# Designing a minibinder for a DUF4426 domain-containing protein

The target, a DUF4426 domain-containing protein from Spongiibacteraceae: MLRHFLLSALLSLSCLTAIAQQQAEPSTPTEKQFGADTVYFSVLNTSFLSPDVARSYGLVRGDKKFLINVAIRRQQAGKDVAVEAQVTGSTSDLIHRTELEFLEVAEQDALYYIASFEIDNTEKRDFRLQIQAEGQRQSYDINFNKKLYVDE

The starting binder: NEKEKEEEFYDKMLQFLEFLDFRLKFRLFAVEKEIAKNGTEELKKMKKMVKFMLKMVEKMKKWVEEQLKKLQ

Computed backbone of the complex, before any changes:
């Protein structure tokens, strides 16, 4: 009786682990965990923004204009809280590297770091971010590539 | 060619869904904080709606990623 229960529990746990592992592999290109901190990031063509959202970011939409958002959340005393940071970074087309100027945007209890940039043509871009989160001595490094599209 | 145009369509959709996922996660953080202060029934309904939207966005992202894989 006990051996069958333990074997059944072990098989059930193995199934849940396999499902979770399969889902995790394709689903996390827009966040990265650093201990208790999680850095969220995204890149978007500003032409996809509604007028209200673009206004809240203080930007003018354009077919060649893109934005990158960064936000940091910390697990602290069982709660998820916003974290202030110094965010720096750059983007490159393999020939030229452009520095990203991040501005802090506070929206209710949300804290974002937003930078905009332009590209001339559809291309694959390299991104390098350095995040110095409040209360941490070492910076977090995030590097990724993304193909960006310009309609012409 | 048609394959490149189809790949672009799905990749643009994925990029939009990644941004929507970002926005909805932060909407959820804000609602959860307000519920902890004073959890009205309206705030609890909003939390459920945002969680549902996140689940739908995650499913759409996975479906789009599968379409992109097929094109490669």
């Amino acid at each position: 009786m006990l051996r069958h229960f333990l074997l059944s529990a072990l098989l059930s746990l193995s199934c849940l682990t396999a499902i979770a592992q399969q889902q995790a592999e394709p689903s996390t290109p827009t966040e990265k965990q650093f201990g208790a901190d999680t850095v969220y990031f995204s890149v978007l063509n500003t032409s996809f923004l509604s007028p209200d959202v673009a206004r809240s970011y203080g930007l003018v939409r354009g077919d060649k204009k893109f934005l990158i958002n960064v936000a940091i959340r910390r697990q602290q005393a069982g709660k998820d809280v916003a974290v202030e940071a110094q965010v720096t970074g750059s983007t490159s087309d393999l020939i030229h590297r452009t520095e990203l100027e991040f501005l802090e945007v506070a929206e209710q209890d949300a804290l974002y770091y937003i930078a905009s940039f332009e590209i001339d043509n559809t291309e694959k871009r390299d991104f390098r971010l350095q995040i110095q989160a409040e209360g941490q001595r070492q910076s977090y490094d995030i590097n990724f590539n993304k193909k960006l599209y310009v309609d012409e | 060619n048609e394959k490149e145009k189809e790949e672009e369509f799905y990749d643009k959709m994925l990029q939009f869904l990644e941004f929507l996922d970002f926005r909805l996660k932060f909407r959820l953080f804000a609602v959860e904080k307000e519920i902890a202060k004073n959890g009205t029934e309206e705030l609890k309904k909003m939390k459920k709606m945002v969680k549902f939207m996140l689940k739908m966005v995650e499913k759409m992202k996975k479906w789009v990623e599968e379409q992109l894989k097929k094109l490669q």

Every structure and binding effect described here is predicted by computation rather than measured.

## The aromatic face of the first helix

What does K12L/F19A do to the starting binder, our first parent sequence?

Prediction: This design is a far poorer predicted binder and cannot be placed reliably. Binder F19 rested against target L44, L49 and Y57, while binder K12 formed a salt bridge with target D151. Lost hydrophobic bulk, lost charge or both could be responsible.

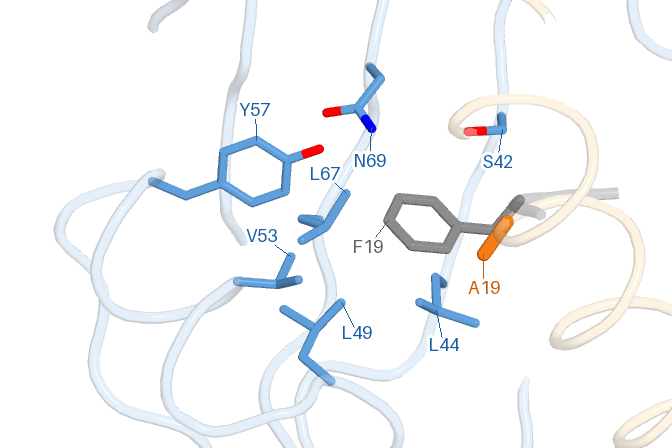
F19A overlaid on the parent's pose, with the old side chain gray, the new one orange, and target residues including L44, L49 and Y57 blue. These views use one predicted model apiece and draw its polar contacts as dashes; the discussion ignores those that don't recur across predictions.

How does E4D/E8R fare?

Prediction: The predicted effect is strongly negative, leaving no trustworthy pose. Binder E4 had no stable contact, and E8 lay against target Y149, near the like-charged D151. Arginine would seem to suit that spot, so the contacts do not explain this result.

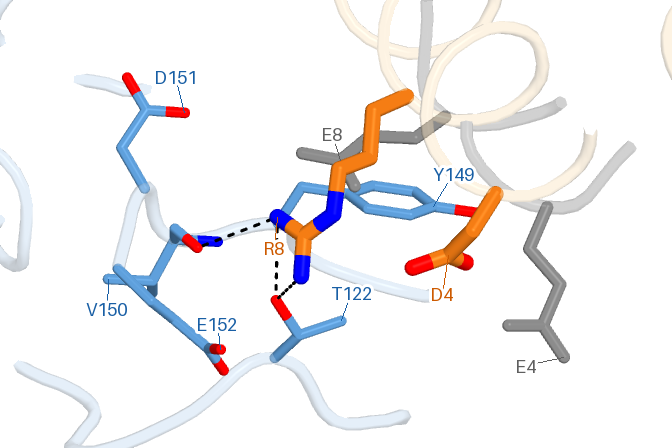
E4D/E8R with target Y149, D151 and E152.

What happens when F16I/F26Q replaces two aromatic rings?

Prediction: The design is a better predicted binder and becomes the parent sequence. Binder I16 keeps target F48 but leaves L44, and binder Q26 keeps target Y112 but leaves Y40, A71 and R73. Binder F22, R23 and A30 newly reach target V70, V53 and D109, respectively, although binder K33 loses its salt bridge. The smaller side chains may let the helix reseat.

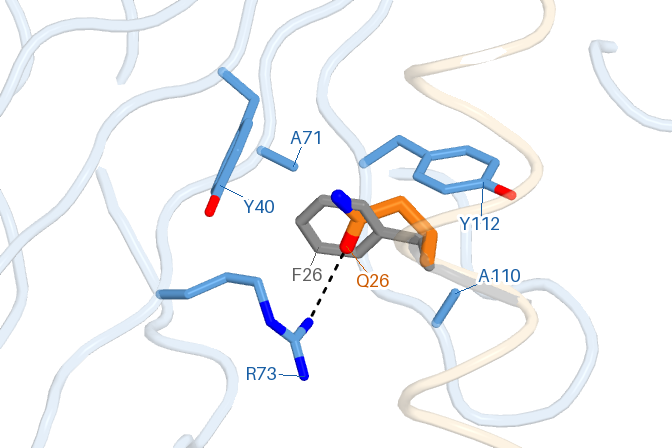
F26Q with target Y40, A71, R73 and Y112.

## Outlying positions and the helix backbone

Does Y10K/L71Y make a difference?

Prediction: It gives a much poorer predicted binder. Neither position touches the target steadily, before or after, yet the binder moves and its R23, A30 and M60 lose target V53, D109 and L10. The cause may be indirect, perhaps altered packing within the binder.

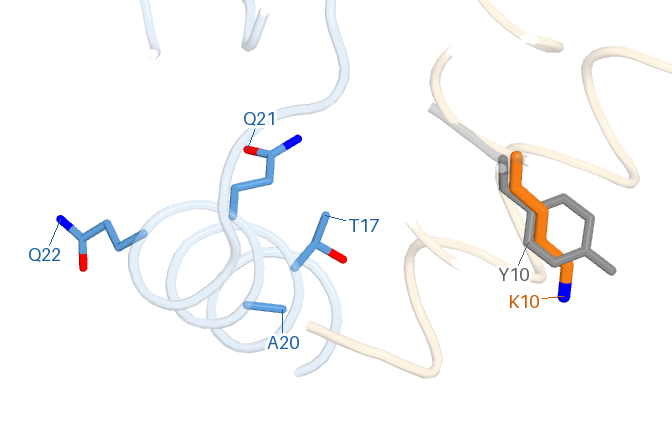
Y10K with target T17, A20, Q21 and Q22.

What about E8R/Y10F/Q72N?

Prediction: The predicted effect is roughly neutral, and the parent sequence stays. Binder R8 replaces a like-charge encounter with a salt bridge to target D151, and hydrogen-bonds to target T122 and the V150 backbone. The other swapped positions make no lasting contact. Attractive new bonds need not improve a whole design.

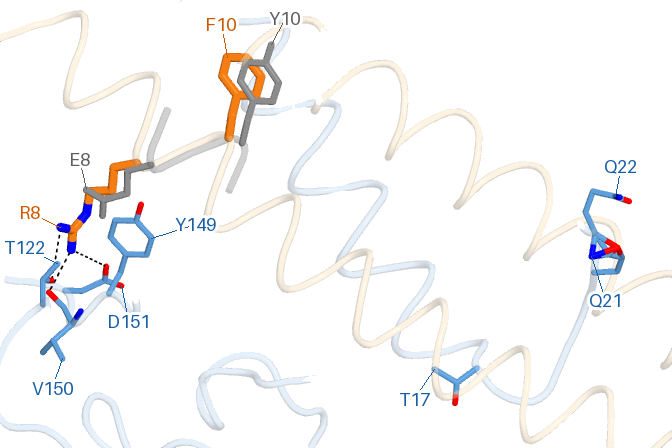
E8R/Y10F with target Q21, T122, Y149 and D151.

How does the binder respond to E4R/E18P?

Prediction: It is a far poorer predicted binder, with an uncertain placement. Binder E18 touched target T30 and paired with target K146. Proline removes that charge and probably disturbs the helix, though E4R could also contribute.

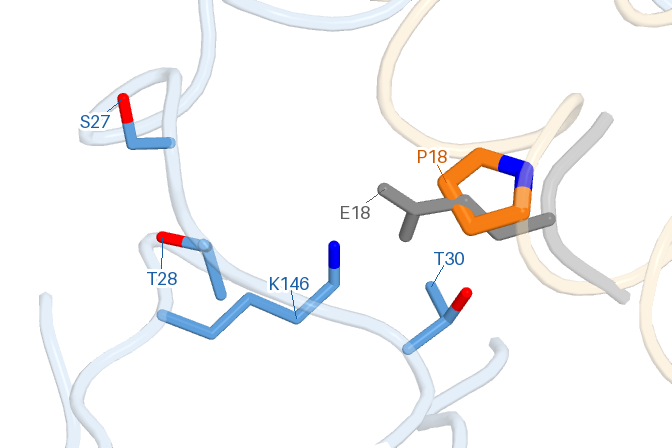
E18P with target T28, T30 and K146.

## From target L44 toward R73

What follows from K5E/F19I?

Prediction: A large negative effect is predicted, and no dependable pose emerges. Binder K5 had no steady partner, which points tentatively to F19I. Isoleucine is hydrophobic but may not cover target L44 and L49 as a flat ring does.

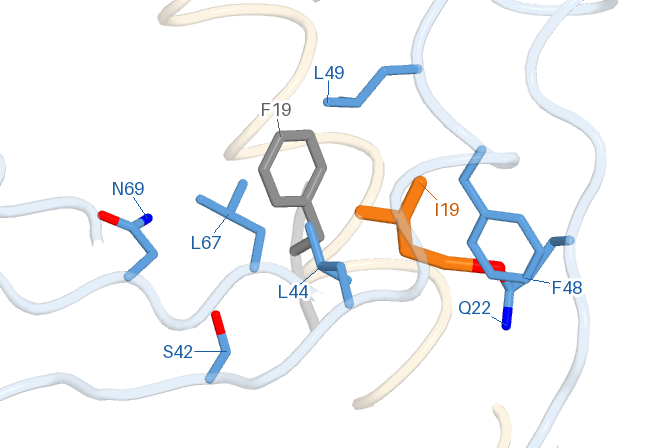
F19I with target L44, F48, L49 and L67.

Where does Q15E/R23M/E34R lead?

Prediction: The predicted effect is positive, making this the parent sequence. Binder position 15 trades target K146 and K147 for a hydrogen bond to the N45 backbone. Binder M23 lies against target Y112, giving up arginine's contacts with V53, Y57 and E107. Binder R34 only grazes the target, but the swap removes a negative charge beside target D109. As the pose adjusts, binder F19 leaves target Y57. No swap can be credited alone.

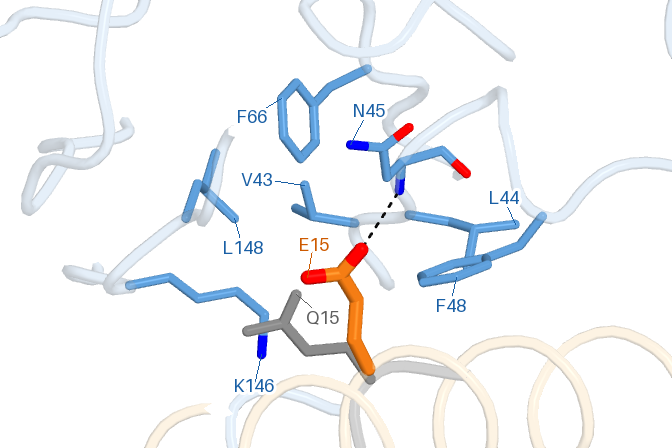
Q15E with target L44, N45 and K146.

What does K12E/F29K do?

Prediction: The result is a much poorer predicted binder. Binder K29 gains a salt bridge to target D80 but loses the ring's contact with Y40. Binder E12 touches target F48 but forfeits the bridge to D151. Either loss, or the accompanying change in pose, might matter.

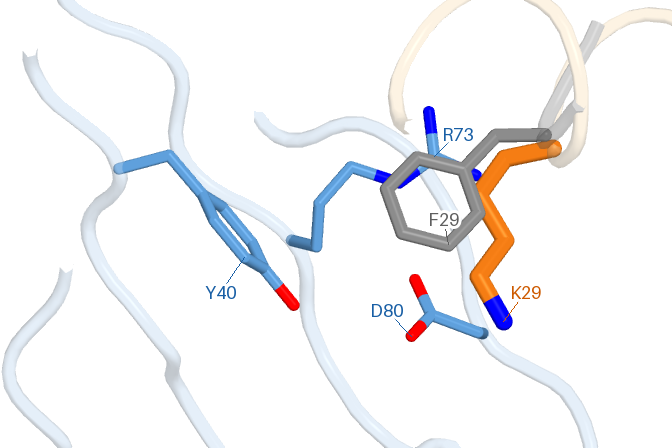
F29K with target Y40, R73 and D80.

How does E8R/F19L/A30G compare with the parent sequence?

Prediction: Its predicted effect is sharply negative. Binder R8 pairs with target D151, but binder L19 keeps only target L44, and binder G30 hardly reaches target D109. Thinner packing and glycine's flexibility may outweigh the salt bridge.

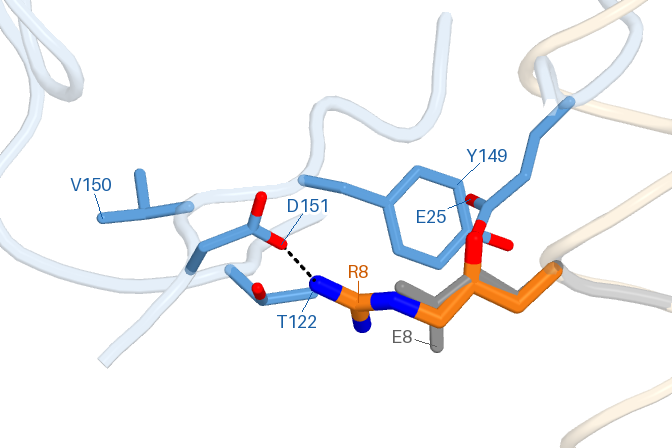
E8R with target T122, Y149 and D151.

What would you expect of E18L/F19Y?

Prediction: This is a far poorer predicted binder. Binder L18 touches target T28 and T30 but cannot pair with K146. Binder Y19 still meets target L44 and L49, where its hydroxyl may be unwelcome. The two effects cannot be separated.

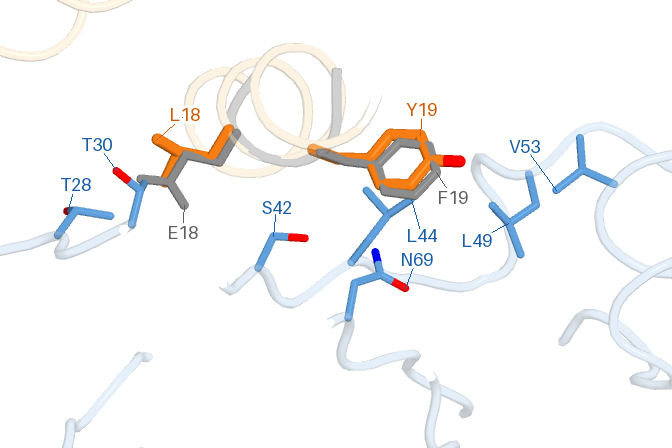
E18L/F19Y with target T28, T30, L44 and L49.

And E8V/E15L/F29D?

Prediction: The predicted effect is large and negative. Binder V8 retains target Y149, while binder L15 exchanges the hydrogen bond to target N45 for contact with K146. Binder D29 pairs with target R73 but leaves Y40 and sits near D80, where repulsion may offset the attraction.

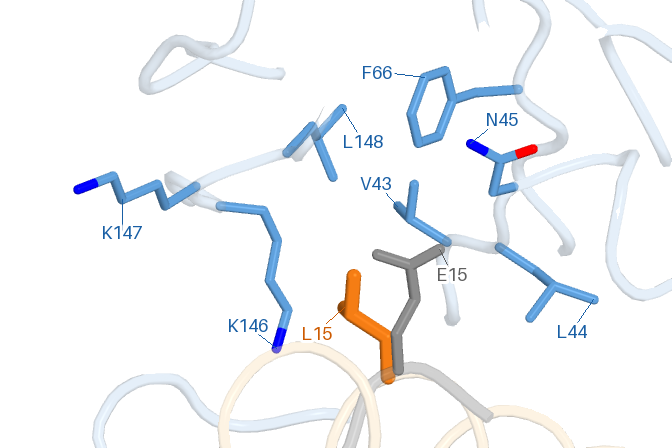
E15L with target L44, N45 and K146.

What comes of F29K/K33E?

Prediction: A better predicted binder results, and it becomes the parent sequence. Binder K29 hydrogen-bonds to target Y40, forms a backbone hydrogen bond with R73 and pairs with D80. Binder E33 leaves target D109 for a salt bridge with R73. Binder F19, R27 and R34 also gain target L67, Q108 and D109. The new charges appear to complement the target's, although K12E/F29K suggests that lysine's value depends on its company.

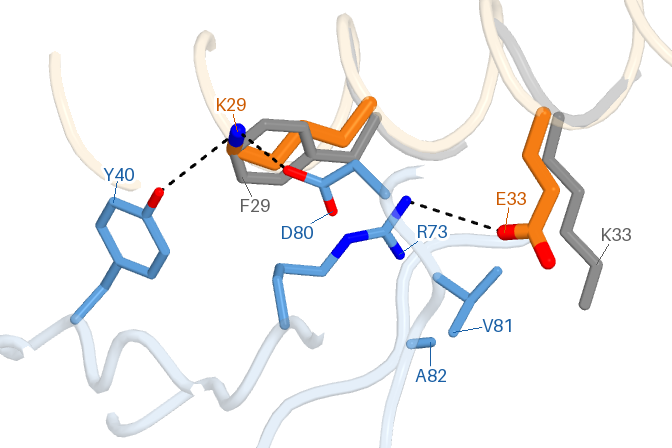
F29K/K33E with target Y40, R73 and D80.

## The edge beside target Y149 and D151

Does E8Q/K12E/M46K change things?

Prediction: Predicted binding is about unchanged, so the swaps are not kept. Binder Q8 hydrogen-bonds to target D151, while binder E12 gains target F48 but faces D151 with a like charge instead of a salt bridge. These changes may cancel. Binder K46 makes no lasting contact.

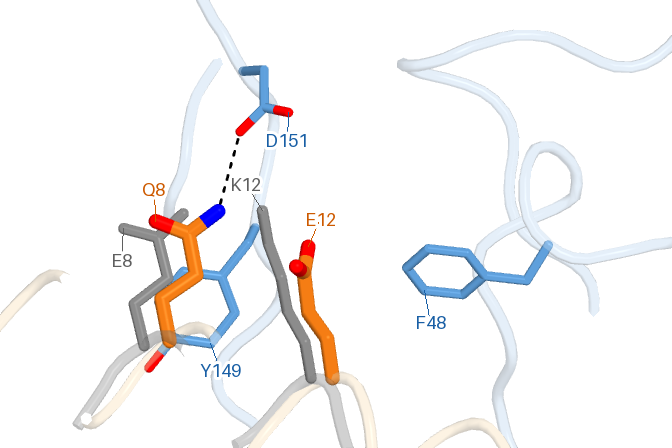
E8Q/K12E with target F48, Y149 and D151.

How about E8Q/K44E/K69A?

Prediction: The predicted effect is essentially neutral, and the parent sequence stands. Binder Q8 stays against target Y149, and the second-helix swaps have no steady target partners. Removing the like charge near target D151 brings no evident gain here.

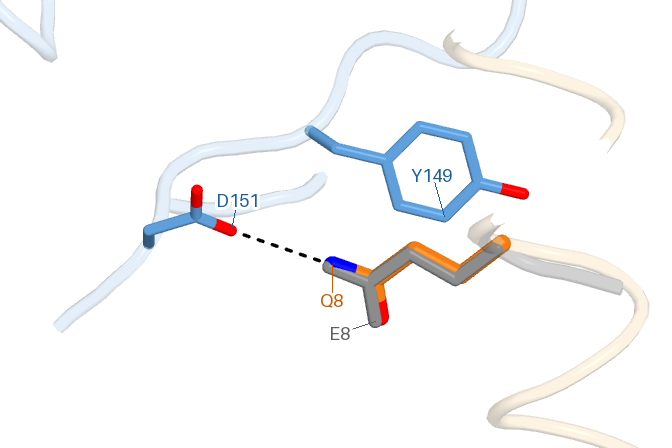
E8Q with target Y149 and D151.

What is the effect of E8L/E15S?

Prediction: The design is a much poorer predicted binder. Binder L8 keeps target Y149, but binder S15 loses glutamate's packing against target L44 and its bond to N45. Binder F19 and R27 also lose target L67 and Q108. Serine may be too short for this site.

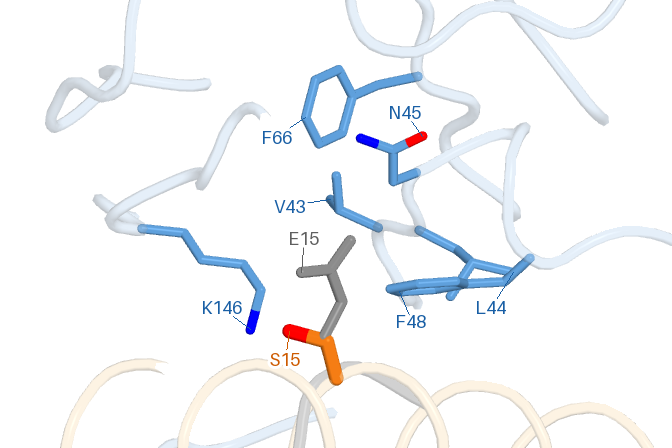
E15S with target V43, L44, N45 and K146.

How does K12E/A36D/E65Y turn out?

Prediction: The predicted effect is negative. Binder E12 gains target F48 but loses the bridge to D151, binder D36 merely brushes target K79, and binder Y65 meets target A24, E25 and P26. K12E also appeared in a neutral design, so the lost bridge is an incomplete explanation.

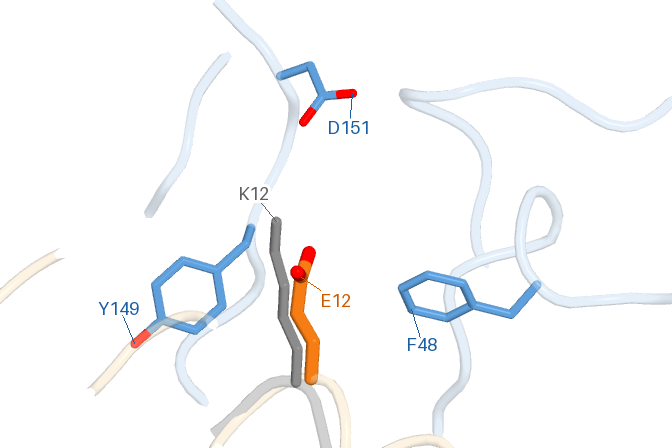
K12E with target F48, Y149 and D151.

## The whole interface

The best design carries Q15E/F16I/R23M/F26Q/F29K/K33E/E34R and is a far better predicted binder than the start, with a confidently modelled interface.

Its sequence: NEKEKEEEFYDKMLEILEFLDFMLKQRLKAVEERIAKNGTEELKKMKKMVKFMLKMVEKMKKWVEEQLKKLQ

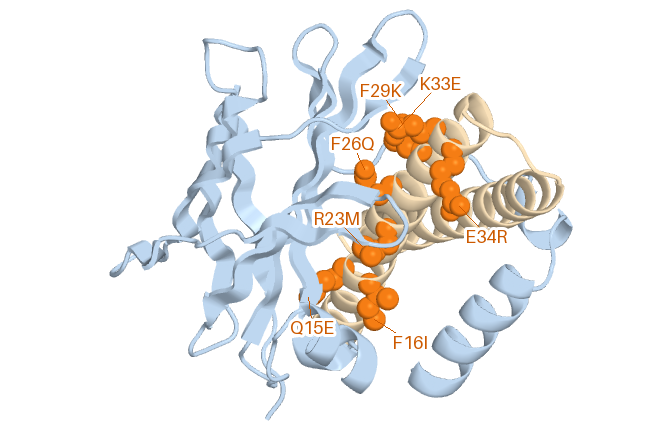
The final complex, with the target pale blue, the binder pale orange and side chains that differ from the start as orange spheres.

The predictions favor a first helix with a hydrophobic center and polar flanks. Binder F19 covers target L44, L49 and L67, while binder F22, never swapped, lies across the strands bearing target Y40, A71 and Y112. Around them, the binder's isoleucine at 16, methionine at 23 and glutamine at 26 suffice.

On one flank, the predictions favor binder glutamates at 15 and 18, facing the target's N45 backbone and K146, with binder D11 bonding to target Y149. On the other, they favor binder K29 and E33 together opposite target D80 and R73, with binder R34 pairing with target D109. Binder positions 8 and 12 tolerate change in some combinations.

They disfavor designs that replace F19, put leucine or serine at 15, proline or leucine at 18, aspartate at 29 or glycine at 30, and even swaps outside the interface can be costly. Each swap came with others, so these preferences remain inferences.